Designing a minibinder against an SRPBCC family protein

How does a small helical protein hold on to a surface that is both greasy and charged? Our target, an SRPBCC family protein from Planctomycetota, offers a site where hydrophobic side chains lie among arginines, an aspartate and stretches of exposed backbone. Covering the hydrophobic parts is generally favorable, but any polar group covered along with them gives up water and needs a new partner.

Here is the target sequence: MTIRIERSGRGFRLSAETRLPRPIDEVFPFFADARNLNKLTPARVRFEILTPGEIPMATGTLIDYRIRIRGVPVRWRTRIRDWDPPRGFVDEQLRGPYRWWIHRHTFEPDGDTTIARDEVEYGVLGGSLVHGLFVRRDLEHIFAYRAEQMEQVFGRAADAEAFSSREPVTV

And here is the starting binder: NPDDEGLTEEEKILKGLWEYLFFEYYRYVFLKQENPPNGGGSPEELDRMLLAHLARAARRYLAWVRRNR

This is the structural model for those sequences.
């Protein structure tokens, strides 16, 4: 797993990559279910989907949710774009804590494994000063947690590669 | 506070200031969501308003520190 944040235009880009030892047909449905987002978010964030009922995922779908950052409630409205199962989708902030937030999720099969990538283009109120003081650290922690949770759900590629390099035992 | 072990008094004050400003940043975000501007100011004006908010919060925190040292 790797996480990198760099400047991008007037804002920033976060890139994260996690290799999962599961085929894309097992991985993608987990991310395609909006109710699973809380499993990838730290408990202290208190992630809560506000949109009632079933949330059929498609281009144009709107999801409202609330999180708590240091105890402060923040509402977030996301629109789904570029819905392209099983390869990916984009979630775009329509209302939330950022000036803009465009999160591309991509999934690439590599044999019986999946490379899950996150690429977020975002802008911060207060610009680079506020980003450097507060926001970058917060995002690094959130995405590190996300990667750890994905590995707990699907396993670690290093462990799977070590086991898969051995001949099968027929007993 | 076990998290403060090994910190000088100045380092404790800076850590507390940082934590207070981080809280105040998101409190500002919350207030803006509850009271959105009608067509709002420019991005630069909104940034200046946020930074002024944080400057006021820093002054309040440091005044509190001086009164309670």

Every structure and outcome we discuss comes from a predictive model, and none has been measured. The binder meets the target with two helices, and each design applies its mutations to the best design so far.

We begin with three binder mutations: Glu34 to Trp in the first helix, and Pro43 to Asp and Asp47 to Leu in the second. Glu34 grazes target Arg95, and the Pro43 backbone hydrogen-bonds to target Arg99. Asp47 forms a salt bridge with that same Arg99 and a hydrogen bond to the backbone of target Gly126. This design underperforms in silico, and the model cannot place it with confidence. Leucine can make neither of the aspartate's polar contacts, a plausible cause, though any of the three mutations could contribute.

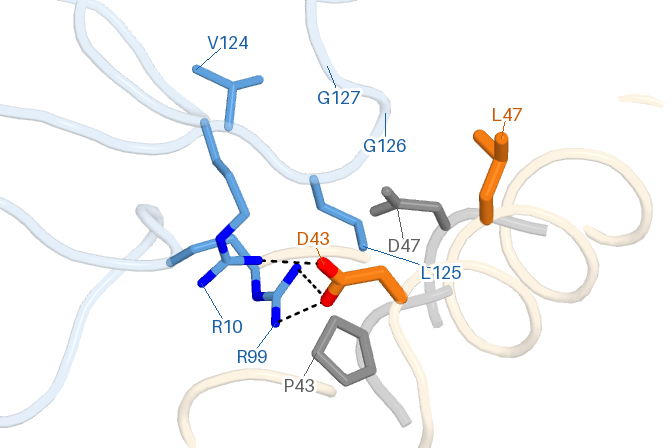
Asp47 to Leu and Pro43 to Asp near target Arg99 and Gly126, with old side chains in gray, new ones in orange and target residues in blue. These views use one predicted model apiece and draw its polar contacts as dashes; the description keeps to bonds found in a majority of the models.

Next comes Gln33 to Gly, late in the first helix. The glutamine lies against target Arg75 and hydrogen-bonds to its backbone, while its own backbone bonds to target Arg95. Predicted binding is greatly reduced, and no reliable arrangement emerges. Glycine probably costs us twice, by removing the side chain and by loosening the helix.

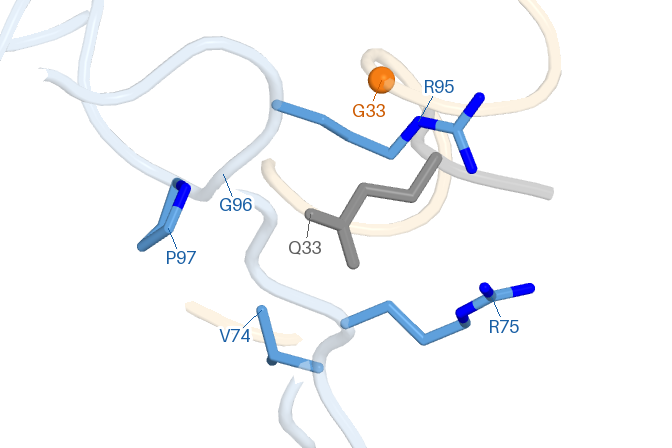
Gln33 to Gly beside target Arg75 and Arg95.

Now take Phe22 to Asp, Tyr26 to Leu and Pro43 to Glu together. In the first helix, Phe22 touches target Arg70, Phe134 and Asp138, and Tyr26 touches target Ile69 and Val72; Pro43 has its backbone bond to target Arg99. Predicted binding is essentially unchanged. Asp22 forms a salt bridge with Arg70, Leu26 keeps the tyrosine's partners, and Glu43 pairs with target Arg10. New charge pairs may offset lost contacts, and we stay with the starting design.

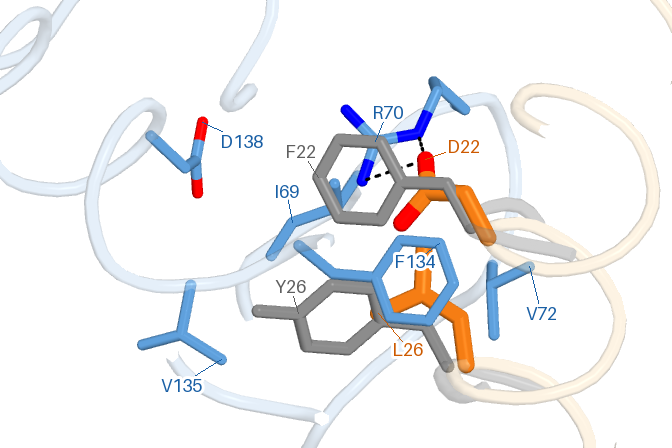
Tyr26 to Leu and Phe22 to Asp among target Ile69, Arg70, Val72 and Phe134.

Trp18 to Arg replaces a first-helix ring that rests on target Phe134 and Arg137 and hydrogen-bonds to the backbone of target Leu133. The design scores level with the start. Arginine loses that bond and sits near the like charge of Arg137, but it still reaches Phe134, so its long side chain may partly stand in for the ring.

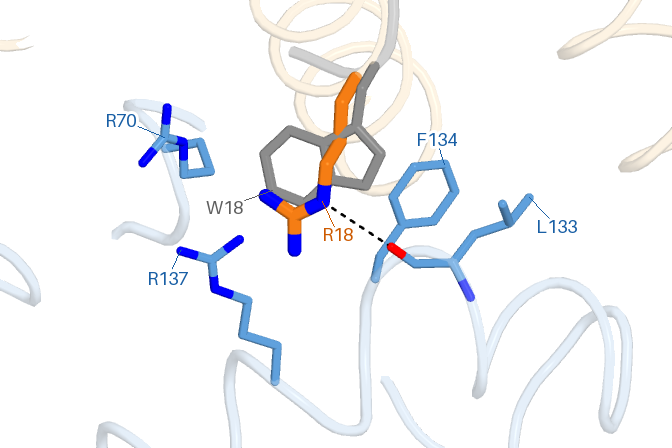
Trp18 to Arg near target Leu133, Phe134 and Arg137.

What about Trp18 to Ala, facing those same three target residues? Here predicted binding is reduced, and the binder's placement becomes uncertain. Taken with the arginine result, this suggests that position 18 needs enough length to cover target Phe134.

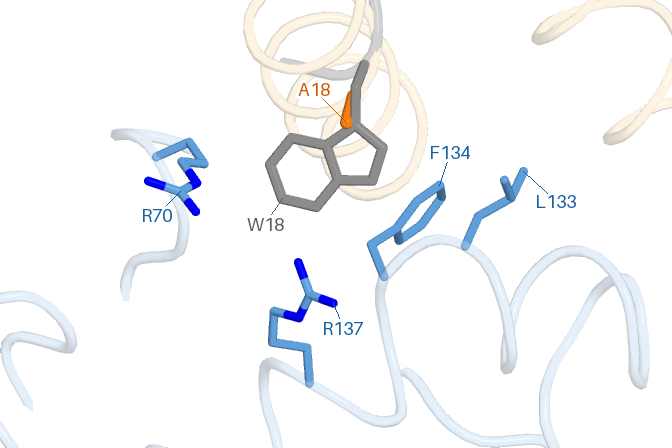
Trp18 to Ala near target Leu133, Phe134 and Arg137.

Tyr25 to Val changes a first-helix residue that nestles against target Val130 and Val135. It scores below the start, with no dependable model of the complex. Valine is hydrophobic, but it is probably too short for this patch, and its branching close to the backbone suits helices poorly.

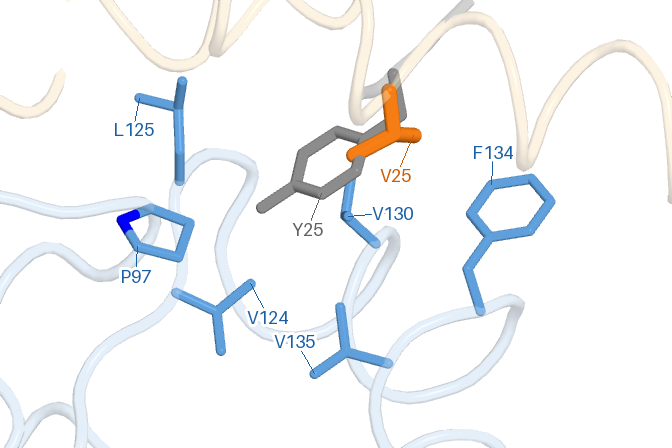
Tyr25 to Val facing target Val130, Phe134 and Val135.

With Phe22 to His, we return to the ring lying among target Arg70, Phe134 and Asp138. This design outperforms the start in silico by a wide margin and becomes the best design so far. Histidine stays against Arg70 and Phe134 while hydrogen-bonding to both Arg70 and Asp138. Nearby, binder Tyr26 gains a bond to Asp138, and binder Tyr25 now touches Phe134 and bonds to the backbone of target Leu125. The likely lesson is that a polar ring fills the space while satisfying charged neighbors that phenylalanine merely covers. We carry His22 forward.

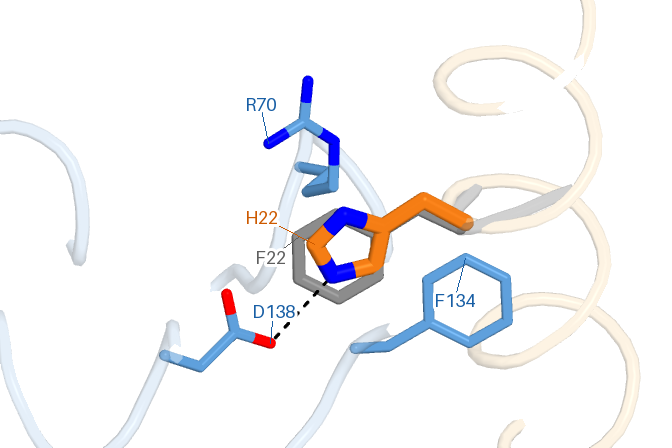
Phe22 to His among target Arg70, Phe134 and Asp138.

On that background, Gln33 to Asp alters the residue bonded to the backbone of target Arg75. The mutation is expected to hurt. Binder Asp33 and Glu34 both form salt bridges with target Arg95, but the Arg75 contacts disappear. Aspartate is shorter and has no amide to donate a hydrogen bond, and the new charge pairs apparently do not compensate.

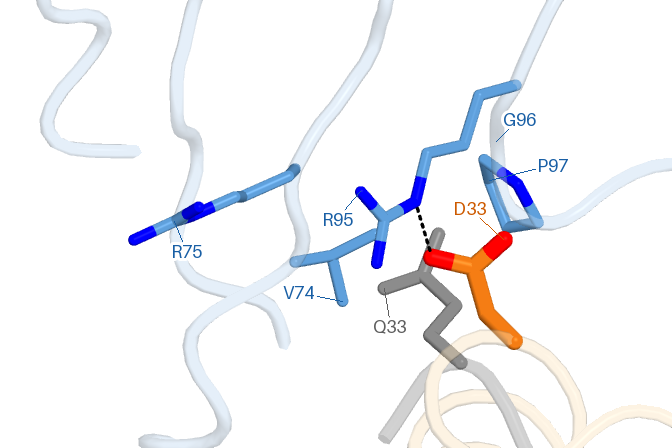
Gln33 to Asp beside target Arg75 and Arg95.

Tyr25 to Leu replaces a ring that now touches target Val130, Phe134 and Val135 and bonds to the target's Leu125 backbone. Predicted binding is about the same, so tyrosine stays. Leucine retains only Val130 and Phe134, which suggests that hydrophobic coverage matters more here than the hydroxyl.

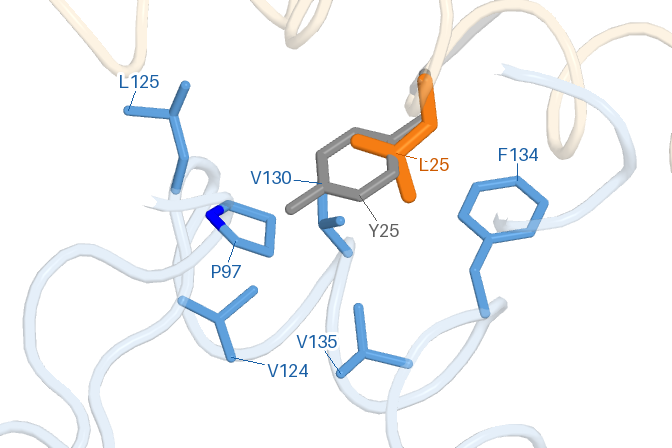
Tyr25 to Leu facing target Leu125, Val130 and Phe134.

The next design combines Phe23 to Arg, Phe30 to Leu and Leu54 to Ala. Both phenylalanines, in the first helix, touch target Val72, and Phe30 also covers target Pro73. Leu54, in the second, only brushes target Val130 and Phe134. The combination underperforms in silico. Arg23 lies against target Arg70, Leu30 keeps the ring's partners, Ala54 makes no lasting contact, and binder Pro43 loses its bond to target Arg99. Adjacent positive charges or reduced hydrophobic bulk could be responsible, but we cannot separate them.

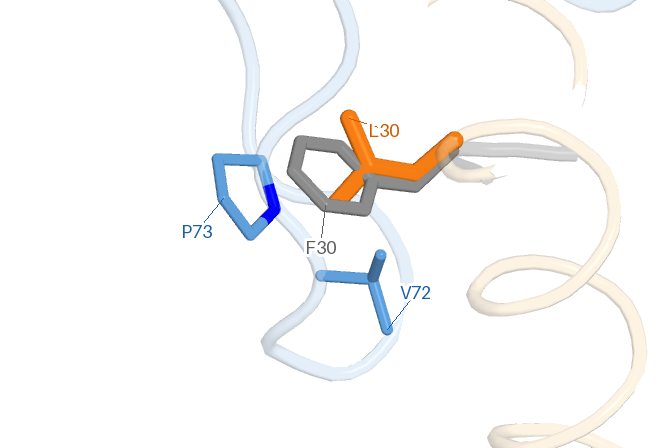
Phe30 to Leu against target Val72 and Pro73.

His22 to Ser exchanges the ring bonded to target Arg70 and Asp138 for a small hydroxyl side chain. Predicted binding is reduced. Serine still touches target Arg70 and Phe134 but makes neither hydrogen bond, so it seems to lack the reach to bridge the two charges.

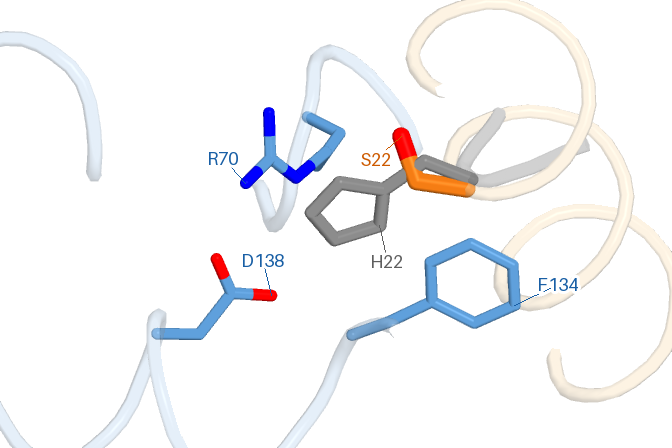
His22 to Ser among target Arg70, Phe134 and Asp138.

Glu44 to Asp shortens a second-helix residue that just skims target Arg10. The prediction hardly moves. Aspartate has no persistent target contact, consistent with a peripheral position.

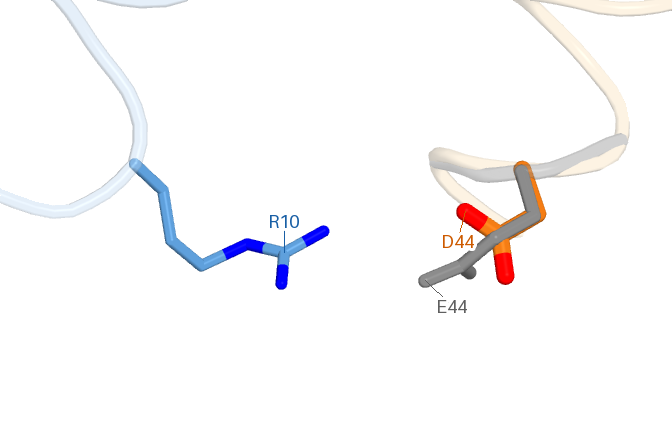
Glu44 to Asp near target Arg10.

Consider now Glu19 to Thr, Leu21 to Tyr and Asp47 to Met. In the first helix, Glu19 grazes target Arg70 and Leu21 leans on target Phe134, while Asp47 holds target Arg99 and Gly126. This set is predicted to diminish binding sharply, and the model finds no convincing placement. Both designs that make position 47 hydrophobic have now fared poorly, which casts suspicion on losing the aspartate. Neither isolates it, however, and the larger Tyr21 might also crowd the interface.

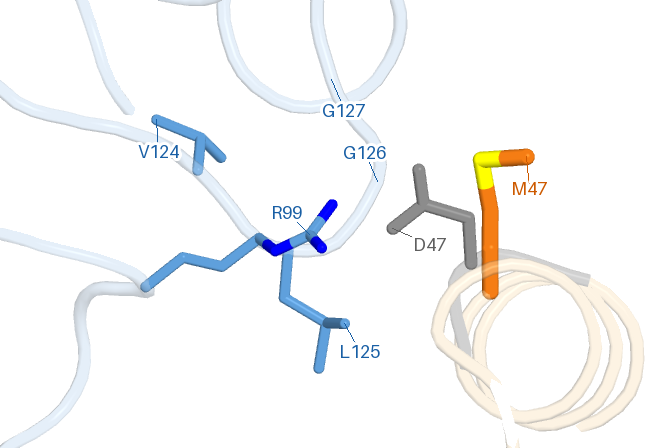
Asp47 to Met near target Arg99 and Gly126.

Another trio is Phe23 to Ile, Phe30 to Tyr and Leu46 to Arg. The two rings sit over the target's Val72 and Pro73 stretch, and Leu46, in the second helix, lightly touches target Arg99 and Leu125. It scores on a par with the best design so far and is not kept. Tyr30 preserves the ring's contacts, Ile23 makes only glancing ones, and Arg46 approaches the like charge of Arg99. Position 23 apparently can do without an aromatic ring.

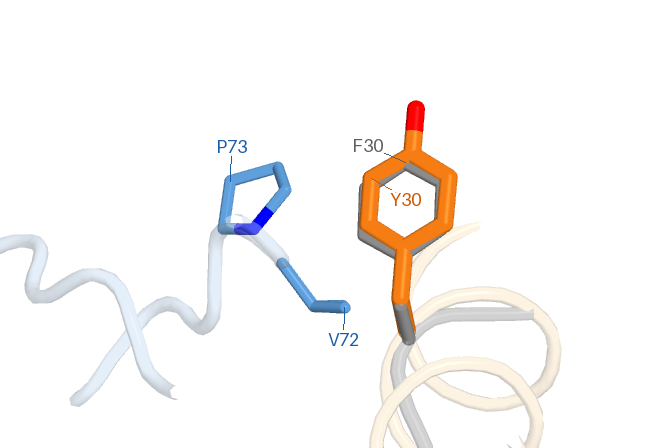
Phe30 to Tyr against target Val72 and Pro73.

Tyr25 to Asn puts a small amide where the ring meets target Leu125, Val130, Phe134 and Val135. This one scores below the best design so far. Only the Phe134 contact survives. With leucine tolerated and both valine and asparagine disfavored, the position seems to need length and hydrophobic surface together.

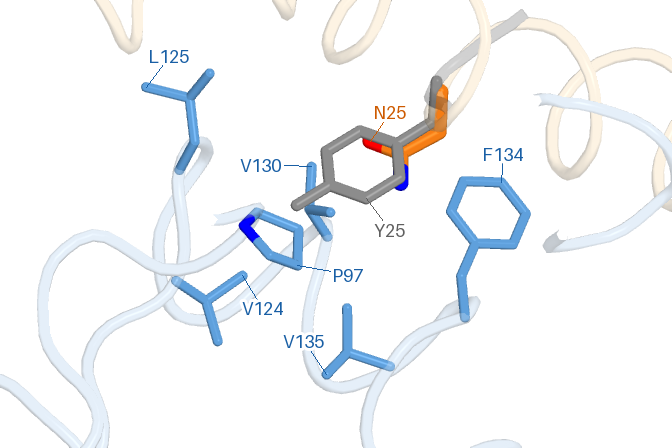
Tyr25 to Asn facing target Val130, Phe134 and Val135.

Leu50 to Phe enlarges a second-helix residue resting on target Leu125. It is expected to hurt binding. The ring contacts target Val130 instead, and the first helix's contacts shift: binder Tyr25 trades target Val135 for Leu125, binder Tyr28 loses Leu125, and binder His22 loses its bond to target Arg70. The added bulk may be nudging the binder out of position.

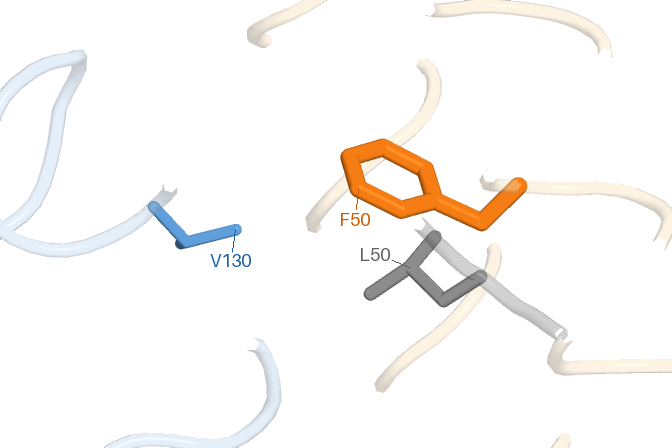
Leu50 to Phe near target Val130, with the old binder laid onto the new pose.

Val29 to Ile adds one carbon to a first-helix residue touching target Pro97. Predicted binding is improved, and Ile29 joins His22 in the best design so far. The partner is still Pro97, so the contacts alone do not explain the gain; isoleucine may simply fill the space more snugly.

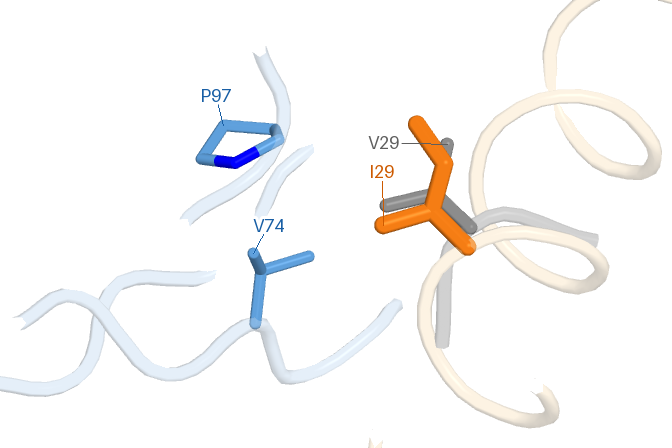
Val29 to Ile beside target Val74 and Pro97.

From there we take Phe23 to Thr, Tyr28 to Phe and Leu51 to Phe. Phe23 touches target Val72, Tyr28 lies on target Leu125, and Leu51, in the second helix, scarcely reaches target Leu129 and Val130. The design outperforms its parent in silico, and we keep all three mutations. Thr23 hydrogen-bonds to target Arg70, as does the backbone of binder Glu19. Phe28 stays on Leu125, and Phe51 spreads across target Gly126, Leu129 and Val130, although binder Asp47 sits less closely against Gly126. The new polar bonds and broader hydrophobic coverage are both plausible reasons, and no single mutation can take the credit.

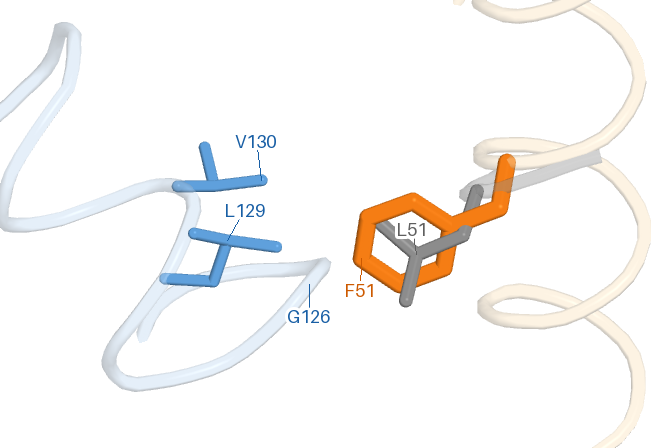
Leu51 to Phe against target Gly126, Leu129 and Val130.

Phe51 to Tyr adds a hydroxyl to the ring covering target Gly126, Leu129 and Val130. Predicted binding is effectively unchanged, so phenylalanine stays. Tyrosine keeps those contacts and adds a hydrogen bond to the Gly126 backbone, which may only repay the cost of taking the hydroxyl out of water.

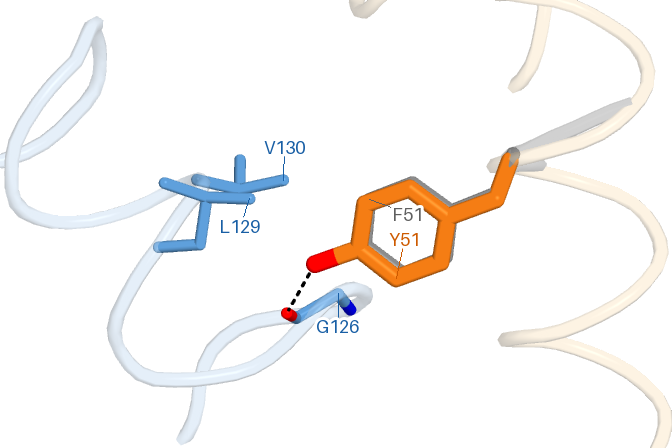
Phe51 to Tyr against target Gly126, Leu129 and Val130.

The best design overall therefore carries Phe22 to His, Phe23 to Thr, Tyr28 to Phe, Val29 to Ile and Leu51 to Phe. It scores far above the start, and its interface is predicted with confidence.

Its sequence is: NPDDEGLTEEEKILKGLWEYLHTEYYRFIFLKQENPPNGGGSPEELDRMLFAHLARAARRYLAWVRRNR

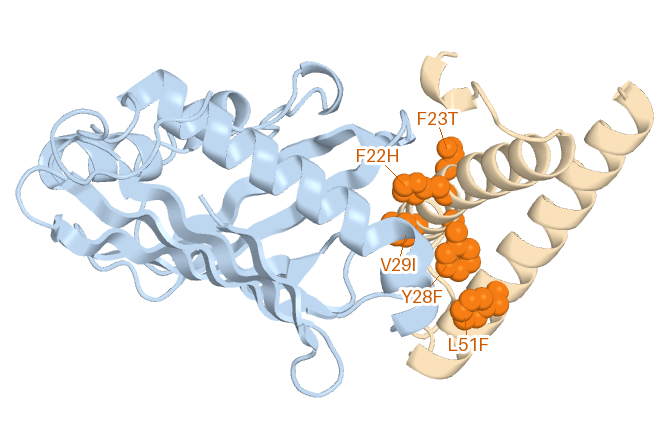
The whole final complex, with the target in pale blue, the binder in pale orange and the side chains that differ from the start as orange spheres.

So what does this target want from a binder? Along the first helix, the predictions favor a long side chain at 18 over target Phe134, histidine at 22 between target Arg70 and Asp138, and a sizable hydrophobic residue, tyrosine or leucine, at 25. They prefer isoleucine to valine at 29, and glutamine at 33, where it reaches the backbone of target Arg75. Rings at 26 and 30 cover the target strand around Val72, though neither was tested alone.

In the second helix, the predictions favor leucine at 50 and, on the evidence of combined mutations, aspartate at 47 facing target Arg99. An aromatic ring at 51 is favored as part of a set with binder Thr23 and Phe28. They argue against small side chains at 18 and 25, serine at 22, glycine or aspartate at 33, phenylalanine at 50 and, less certainly, hydrophobic residues at 47. Across the site, the modelled preference is for side chains that cover the hydrophobic patches without crowding them and give the neighboring polar groups a partner within reach.